Engineer: The target is a eukaryotic peptidylprolyl isomerase: MGVTKTIIKEGSGEKPKPGQTVVIEYTGWLKDASKSDKKGNKFDSSVGRGDFEVKIGVGQVIRGWDEGVTQMRVGEKATLDISRLNSPGTDSMPSDFGYGARGFPGHIPANADLMFDVELKDLK

The starting binder is a nanobody: QLQLVESGGGLVQAGGSMRLSCAASRNFGSYLYGWHRQAPGKQRELVAKIQDGETNYADSVKGRFTISRDNTKNTVYLQMNSLKVEDTAVYYCAAFDRMRWESYWGQGTQVTVSS

Structure prediction before any mutation:
């Protein structure tokens, strides 16, 4: 229920296996339903910083990436529409001072819907 | 795990200056860093943040506080000038991993501004 993938450019290569390192170019926005493409405020991009490398399918990224990127083929470019409906959140304060607090209070909500454009460039 | 350790707090007279430091145990290029503060009986508020060289400030500190980062030392600073009594608070360093949507917090350092 948390991610919808829309293909922008089809890939022809393999799909990543869980634990495999993916090489990705991405841009991320907070979702804004008032926008035609739902892309609100940009919160991150790898463009200009070099490609992002991470082990996929193993909880090192948000679940929407683990679910969405493992469905992509090398060479594919897609939009991931990611819902965070199952995570309670707060915009004012973290619930505690410990590990794994969500969001960044006063700026990025703990329970946010997100839009990503991703290109799966390679597998390692 | 990422660990954050604040230093530099203490007692300062109104109108004075103070610099807080936050040492991070490692650097991941995707982190957003910031300083929050919490006065007694108040909610914790974001006062400054830095991401990829871009800085933002709460209106209450704009022009008086400066956040900066030394990537070679994995250290984030908060330079606080023209301090006011209402700046008295525990100041917390925070880091946000945008890829895990998780934040990490230091233990806090007390800043007390006396009139």
């Amino acid at each position: 229920m948390g991610v919808t993938k829309t293909i922008i450019k089809e890939g022809s290569g393999e799909k990543p296996k869980p634990g495999q390192t993916v090489v990705i170019e991405y841009t991320g926005w907070l979702k804004d339903a008032s926008k035609s493409d739902k892309k609100g405020n940009k919160f991150d991009s790898s463009v200009g910083r070099g490609d992002f490398e991470v082990k996929i399918g193993v909880g090192q990224v948000i679940r929407g990436w683990d679910e969405g990127v493992t469905q992509m083929r090398v060479g594919e470019k897609a939009t991931l529409d990611i819902s965070r409906l199952n995570s309670p959140g707060t915009d004012s304060m973290p619930s505690d001072f410990g590990y794994g607090a969500r969001g960044f209070p006063g700026h990025i909500p703990a329970n946010a819907d997100l839009m990503f454009d991703v290109e799966l460039k390679d597998l390692k | 795990q990422l660990q954050l350790v604040e230093s530099g707090g203490g007692l300062v007279q109104a109108g004075g200056s103070m610099r807080l430091s936050c040492a991070a145990s490692r650097n991941f290029g995707s982190y957003l860093y910031g300083w929050h503060r919490q006065a007694p009986g108040k909610q914790r508020e974001l006062v400054a943040k830095i991401q990829d060289g871009e800085t933002n400030y709460a209106d209450s500190v704009k022009g008086r506080f400066t956040i900066s980062r030394d990537n070679t030392k994995n250290t984030v600073y908060l330079q606080m000038n023209s301090l006011k009594v209402e700046d008295t608070a525990v100041y917390y360093c925070a880091a946000f991993d945008r890829m895990r949507w998780e934040s990490y917090w230091g233990q806090g350092t007390q800043v007390t501004v006396s009139s």

How does it sit?

Analyst: All structures and binding effects here are model predictions, so experiments might show something different. Numbering is sequential along each chain, without an antibody scheme.

The binder's CDR3 loop supplies much of the interface. Its Met99 lies among target Tyr26, Phe52, Val61 and Trp65, while its Trp101 occupies a second, largely hydrophobic patch. Binder Leu32, His36, Leu46, Ala94 and Phe96 surround Phe104 on a target loop, and binder Arg98 forms a salt bridge with target Asp44.

Engineer: In CDR3, Phe96 rests against target Gly103, Phe104 and Ile108. Should p.Phe96Thr be considered a gain-of-binding variant?

Analyst: No, predicted binding falls sharply, and no reliable pose emerges. Small, polar threonine probably cannot cover the hydrophobic surface that the ring does.

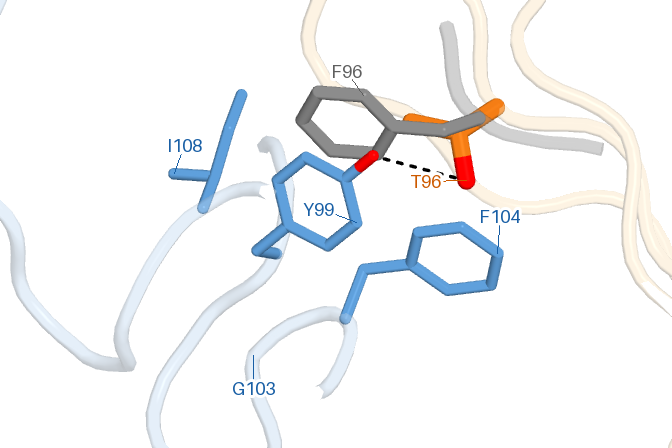
The p.Phe96Thr site, with the old side chain gray, the new one orange, and target Tyr99, Gly103, Phe104 and Ile108 blue. The close-ups each come from a single predicted structure, whose polar contacts are dashed; the text counts only contacts that most of the models share.

Engineer: CDR3's Arg100 touches target Gln60, and its backbone hydrogen-bonds to target Arg102. Could you help me understand how p.Arg100Gly affects recognition?

Analyst: Recognition is predicted to suffer. The candidate's placement is uncertain, but glycine removes the side chain and may loosen the loop.

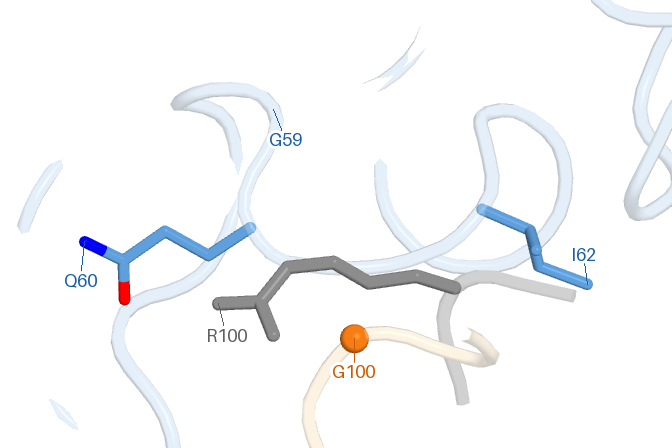
Mutation p.Arg100Gly beside target Gly59, Gln60 and Ile62.

Engineer: Ser103, also in CDR3, hydrogen-bonds to the backbone of target Ala101 and Gly103. Does p.Ser103Gly hurt binding?

Analyst: Yes, it hurts predicted binding, leaving no dependable pose. Losing the hydroxyl plausibly removes an attachment to that target loop.

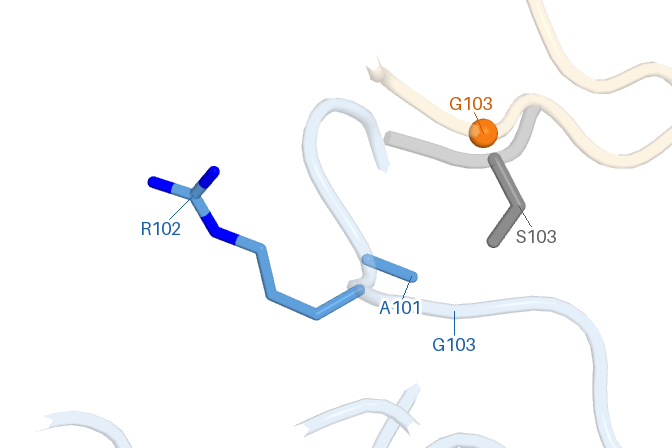
Candidate p.Ser103Gly laid onto the starting pose, with target Ala101, Arg102 and Gly103.

Engineer: Back at binder Arg100, against target Gln60, does p.Arg100Gln gain binding?

Analyst: No, it is expected to lose binding, and its contacts are unresolved. Glutamine is polar but shorter and neutral, so reach or charge may matter.

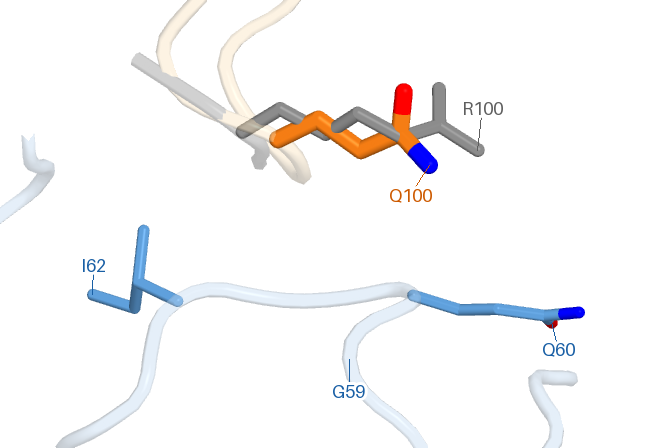
Mutation p.Arg100Gln near target Gly59, Gln60 and Ile62.

Engineer: Leu32 in CDR1 touches target Phe104. What does p.Leu32Phe do to recognition?

Analyst: Modelled recognition suffers, with no trustworthy placement. A larger, rigid ring may crowd the binder residues already gathered around target Phe104.

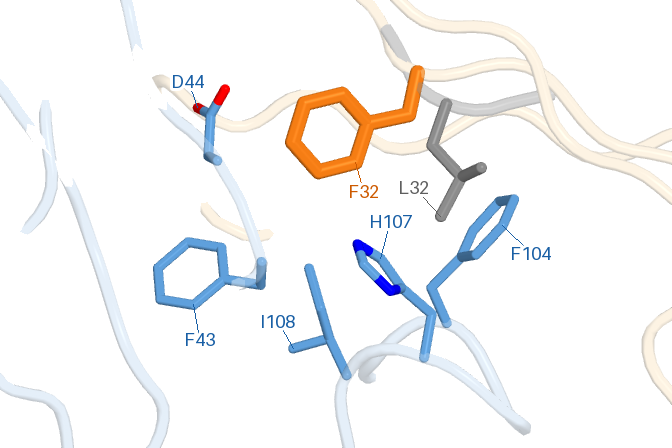
Mutation p.Leu32Phe with target Phe43, Asp44, Phe104, His107 and Ile108.

Engineer: Binder Trp101 contacts target Leu30, Phe43, Arg84, Ile108 and Leu114, and hydrogen-bonds to the target backbone at Gly103, Pro109 and Ala110. Is p.Trp101Val harmful?

Analyst: Yes, it badly hurts computed binding, and no convincing pose remains. Valine lacks both the broad indole surface and its hydrogen-bond donor, which probably anchor CDR3.

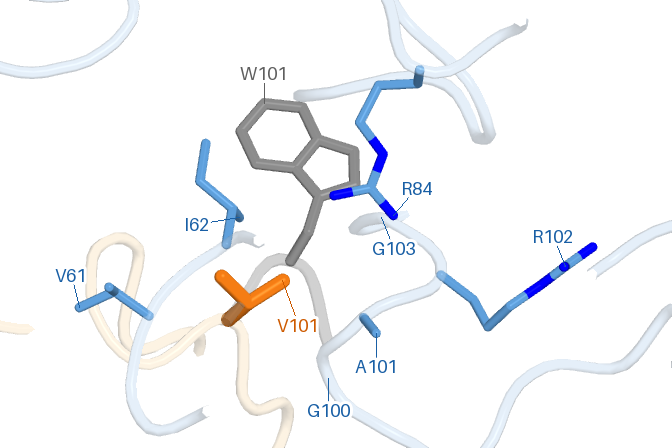
Mutation p.Trp101Val with target Val61, Ile62, Arg84 and Gly100 through Gly103.

Engineer: Binder Met99 sits in the pocket of target Tyr26, Phe52, Val61 and Trp65. Is p.Met99Trp a gain-of-binding variant?

Analyst: No, it loses predicted binding and cannot be placed with confidence. Tryptophan may be too bulky for a pocket that accommodates slender, flexible methionine.

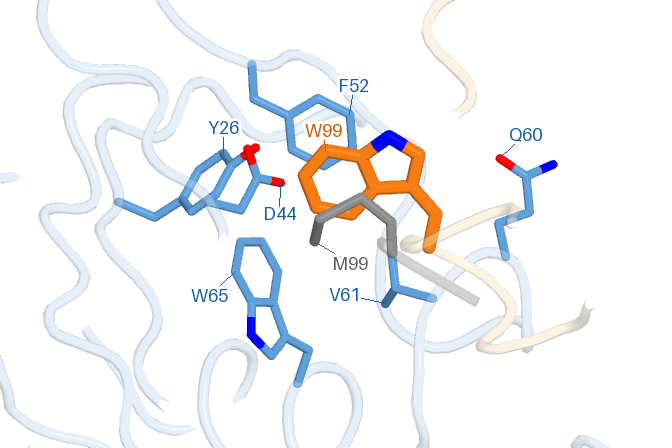
Mutation p.Met99Trp among target Tyr26, Asp44, Phe52, Gln60, Val61 and Trp65.

Engineer: How does recognition respond to p.Arg100Asn, at the binder's contact with target Gln60?

Analyst: It suffers in the prediction, and the pose is unclear. Asparagine joins glycine and glutamine in suggesting that shorter, uncharged residues suit this position poorly.

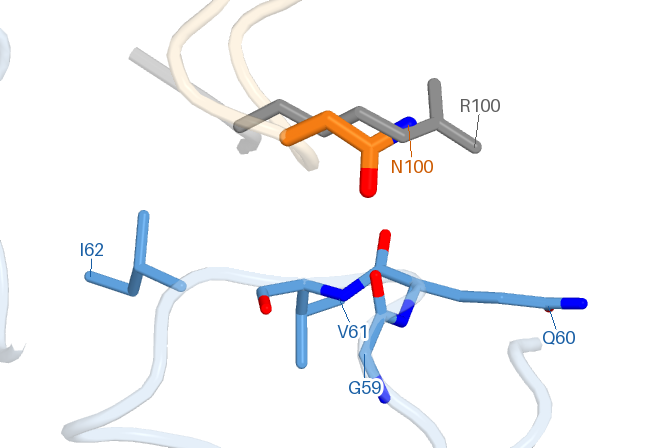
Mutation p.Arg100Asn beside target Gly59 through Ile62.

Engineer: Binder Ser103 bonds to the target backbone at Ala101 and Gly103. Does p.Ser103Asp hurt?

Analyst: Yes, predicted binding drops steeply, without a credible pose. Aspartate cannot donate a hydrogen bond as the hydroxyl does, and its charge may be unwelcome near backbone carbonyls.

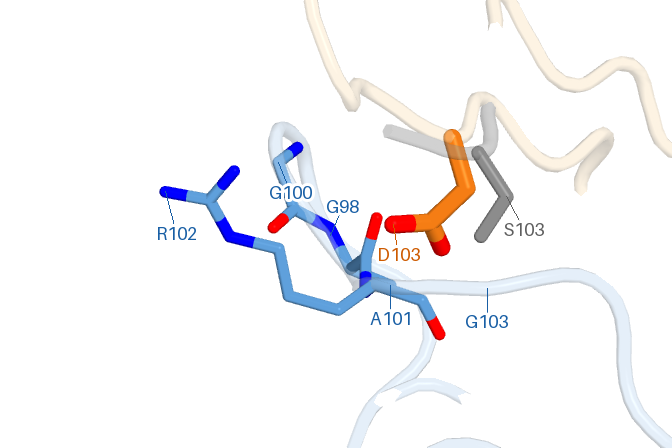
Candidate p.Ser103Asp laid onto the starting pose, with target Gly98 and Gly100 through Gly103.

Engineer: Ser30 in CDR1 makes no consistent target contact. Should p.Ser30Asn count as a gain?

Analyst: Yes, it gains predicted binding and becomes the incumbent. Asn30 reaches Arg49 on a target loop, and binder Arg98 now touches target Phe43. Meanwhile, the backbones of binder Arg100 and Trp101 lose hydrogen bonds to target Arg102 and Gly103, respectively. The longer polar side chain may extend the interface enough to outweigh those losses.

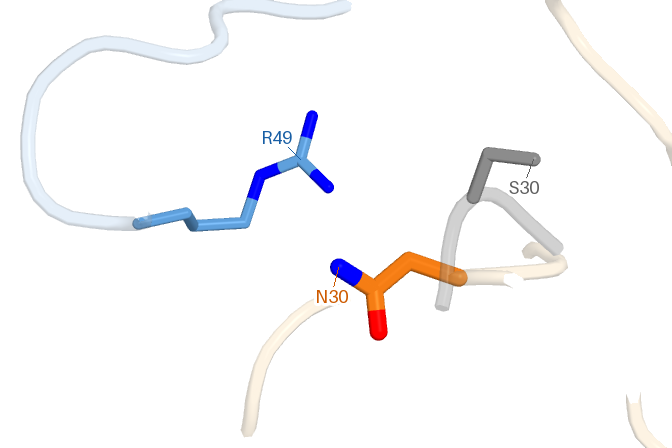
Mutation p.Ser30Asn with target Arg49.

Engineer: In this incumbent, Trp101 contacts target Leu30, Phe43, Pro88, Ile108, Ala112 and Leu114, still bonding to the target backbone at Pro109 and Ala110. How does p.Trp101Phe affect recognition?

Analyst: Predicted recognition suffers greatly, and the new contacts are uncertain. Aromatic character alone seems insufficient, since phenylalanine is smaller and has no ring NH to donate a hydrogen bond.

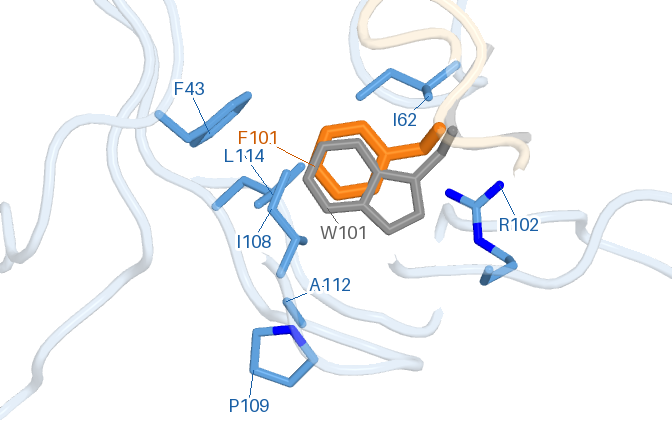
Mutation p.Trp101Phe with target Phe43, Ile62, Arg102, Ile108, Pro109, Ala112 and Leu114.

Engineer: Binder Arg100 now both touches target Gln60 and hydrogen-bonds to its backbone. Does p.Arg100Lys hurt binding?

Analyst: No, computed binding is essentially unchanged, so the incumbent keeps arginine. Lysine retains the contact without the hydrogen bond, suggesting that a long, positive side chain is enough.

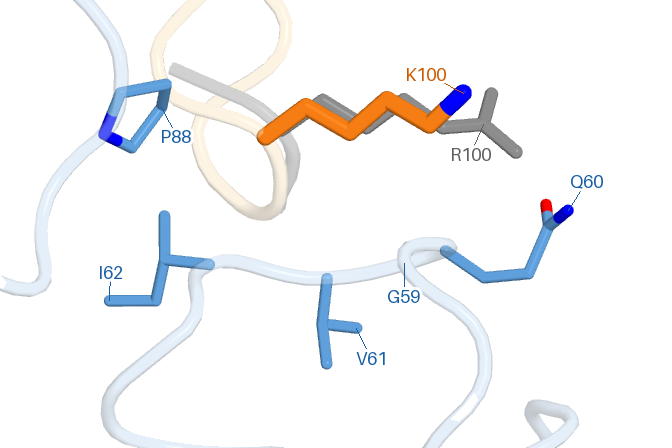
Mutation p.Arg100Lys near target Gly59 through Ile62 and Pro88.

Engineer: Binder Trp101 fills the patch around target Phe43, Ile108 and Leu114. Does p.Trp101Leu gain binding?

Analyst: No, it loses modelled binding. The pose shifts, and leucine touches target Ile62 instead. Binder Leu32 picks up target His107, and CDR2's Lys49 trades packing against that histidine for a hydrogen bond. Binder Leu46 and Arg98 lose contact with target Phe104 and Phe43, respectively. The indole apparently helps set the whole binder's orientation.

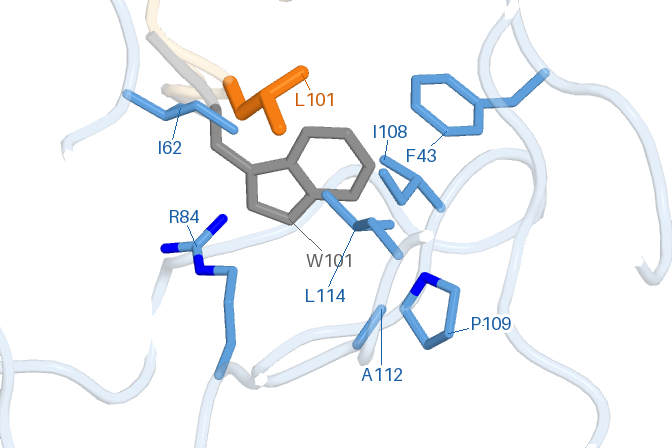
Mutation p.Trp101Leu with target Phe43, Ile62, Arg84, Ile108, Pro109, Ala112 and Leu114.

Engineer: Binder Ser103 now bonds to the backbone of target Arg102 and Gly103. What is the effect of p.Ser103Asp on recognition in this background?

Analyst: It again suffers heavily in the prediction, with no settled pose. The likely mismatch between carboxylate and target backbone persists.

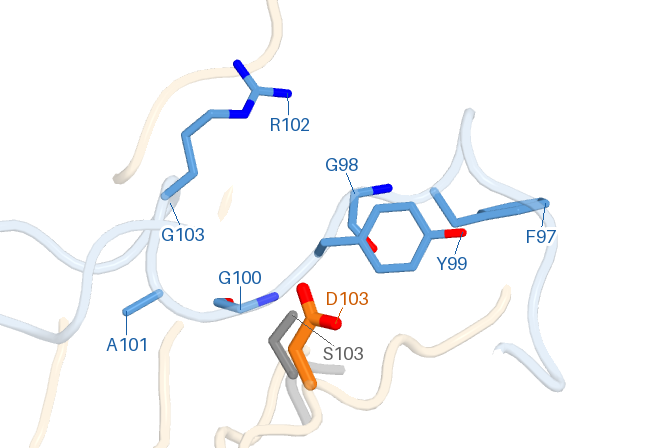
Mutation p.Ser103Asp beside target Phe97 through Gly103.

Engineer: And does p.Trp101Val hurt this incumbent, where the tryptophan lies against target Phe43, Ile108 and their neighbours?

Analyst: Yes, expected binding is much weaker, and the candidate has no reliable placement. As before, valine is probably too small to span the patch.

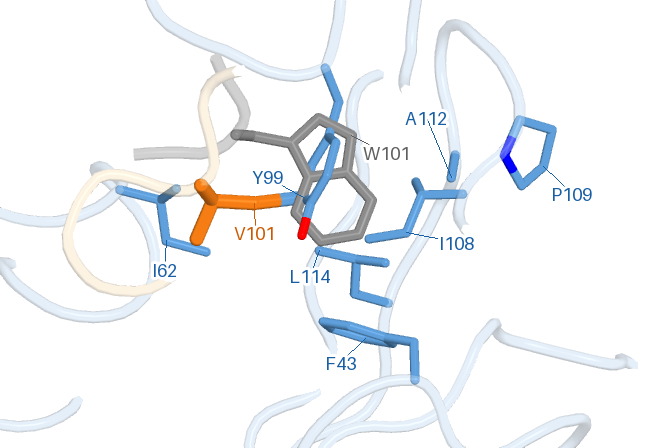
Mutation p.Trp101Val with target Phe43, Ile62, Tyr99, Ile108, Pro109, Ala112 and Leu114.

Engineer: Ala94, at the base of CDR3, touches target Phe104. Should p.Ala94Leu be considered a gain-of-binding variant?

Analyst: Yes, the predicted gain is large, and Leu94 joins Asn30 in the incumbent. Leucine keeps the same partner, while binder His36, in the framework, adds packing against target Pro105 and binder Lys49 reaches target Phe104. The larger aliphatic side chain probably fills spare room around the target's ring.

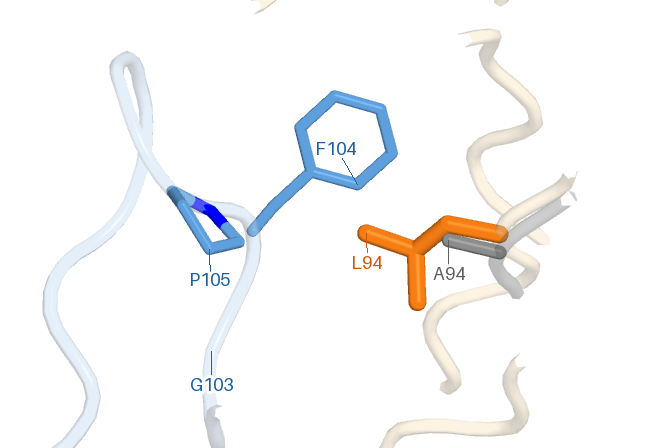
Mutation p.Ala94Leu beside target Gly103, Phe104 and Pro105.

Engineer: Binder Met99 now contacts target Tyr26, Phe52, Trp65 and Phe116, with a backbone hydrogen bond to target Ile62. Could you explain how p.Met99Ile affects recognition?

Analyst: Computed recognition suffers severely. Isoleucine exchanges target Phe116 for Val61 and keeps the rest, so the contacts hardly explain a loss this large. As with tryptophan, its shape may fit less well than an unbranched chain.

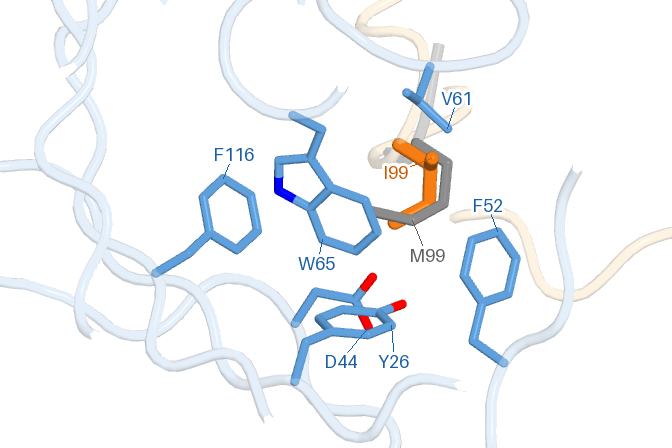
Mutation p.Met99Ile among target Tyr26, Asp44, Phe52, Val61, Trp65 and Phe116.

Engineer: Binder Arg100 still touches target Gln60 and bonds to its backbone. Does p.Arg100Lys hurt now that the binder carries Leu94?

Analyst: No, it helps predicted binding and is carried forward. Lysine again keeps the packing and loses the hydrogen bond, which leaves the gain unexplained. Its earlier neutral result suggests that the effect depends on the surrounding sequence.

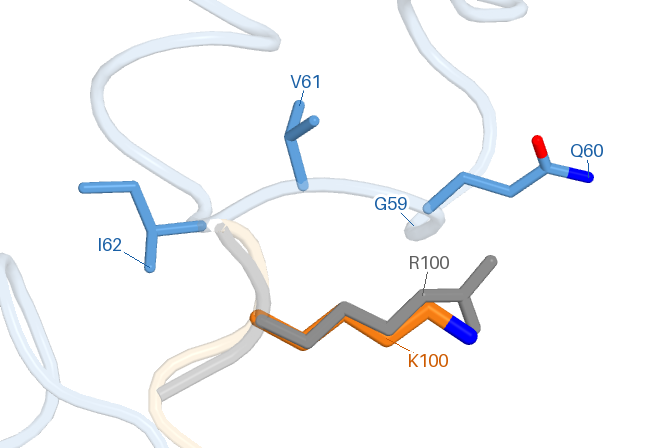
Mutation p.Arg100Lys beside target Gly59 through Ile62.

Engineer: Binder Phe96 still lies against target Gly103, Phe104 and Ile108. Is p.Phe96Ile a gain?

Analyst: No, predicted binding is far weaker, with no dependable pose. Taken with threonine, this suggests that the site prefers a flat ring to a beta-branched side chain, even a hydrophobic one.

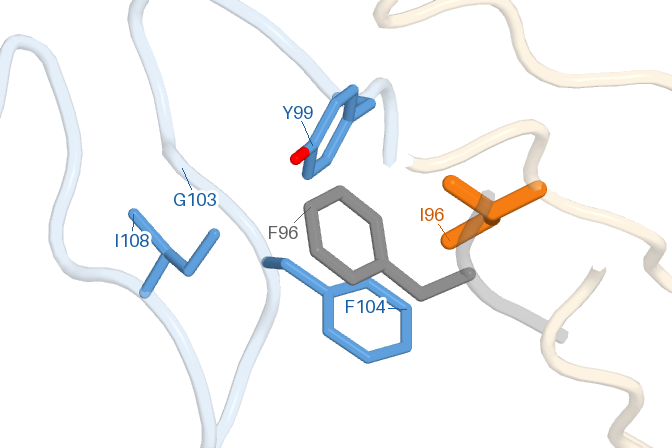
Mutation p.Phe96Ile with target Tyr99, Gly103, Phe104 and Ile108.

Engineer: Which candidate ranks highest overall?

Analyst: The one carrying p.Ser30Asn/p.Ala94Leu/p.Arg100Lys, which has a confidently modelled interface and far better predicted binding than the start. Its sequence is: QLQLVESGGGLVQAGGSMRLSCAASRNFGNYLYGWHRQAPGKQRELVAKIQDGETNYADSVKGRFTISRDNTKNTVYLQMNSLKVEDTAVYYCLAFDRMKWESYWGQGTQVTVSS

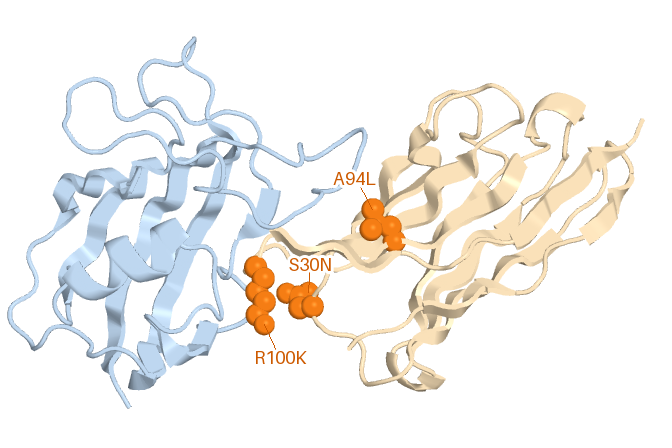
The final complex, with the target pale blue, the binder pale orange and side chains that differ from the start as orange spheres.

Engineer: What does this target want from a binder?

Analyst: The predictions favor three hydrophobic anchors in CDR3: aromatic Phe96 against target Phe104 and Ile108, flexible Met99 among target Tyr26, Phe52 and Trp65, and Trp101, which combines broad packing with hydrogen bonds to the target backbone. They also favor a snug enclosure for target Phe104, with leucine at binder positions 32 and 94.

Around that core, they prefer binder Asn30 reaching target Arg49, serine at binder position 103, and a long, positive residue at binder position 100, with lysine ahead once Leu94 is present. They disfavor smaller replacements for the two aromatic anchors, a bulky or branched residue at binder position 99, phenylalanine at 32, shorter neutral residues at 100, and glycine or especially aspartate at 103.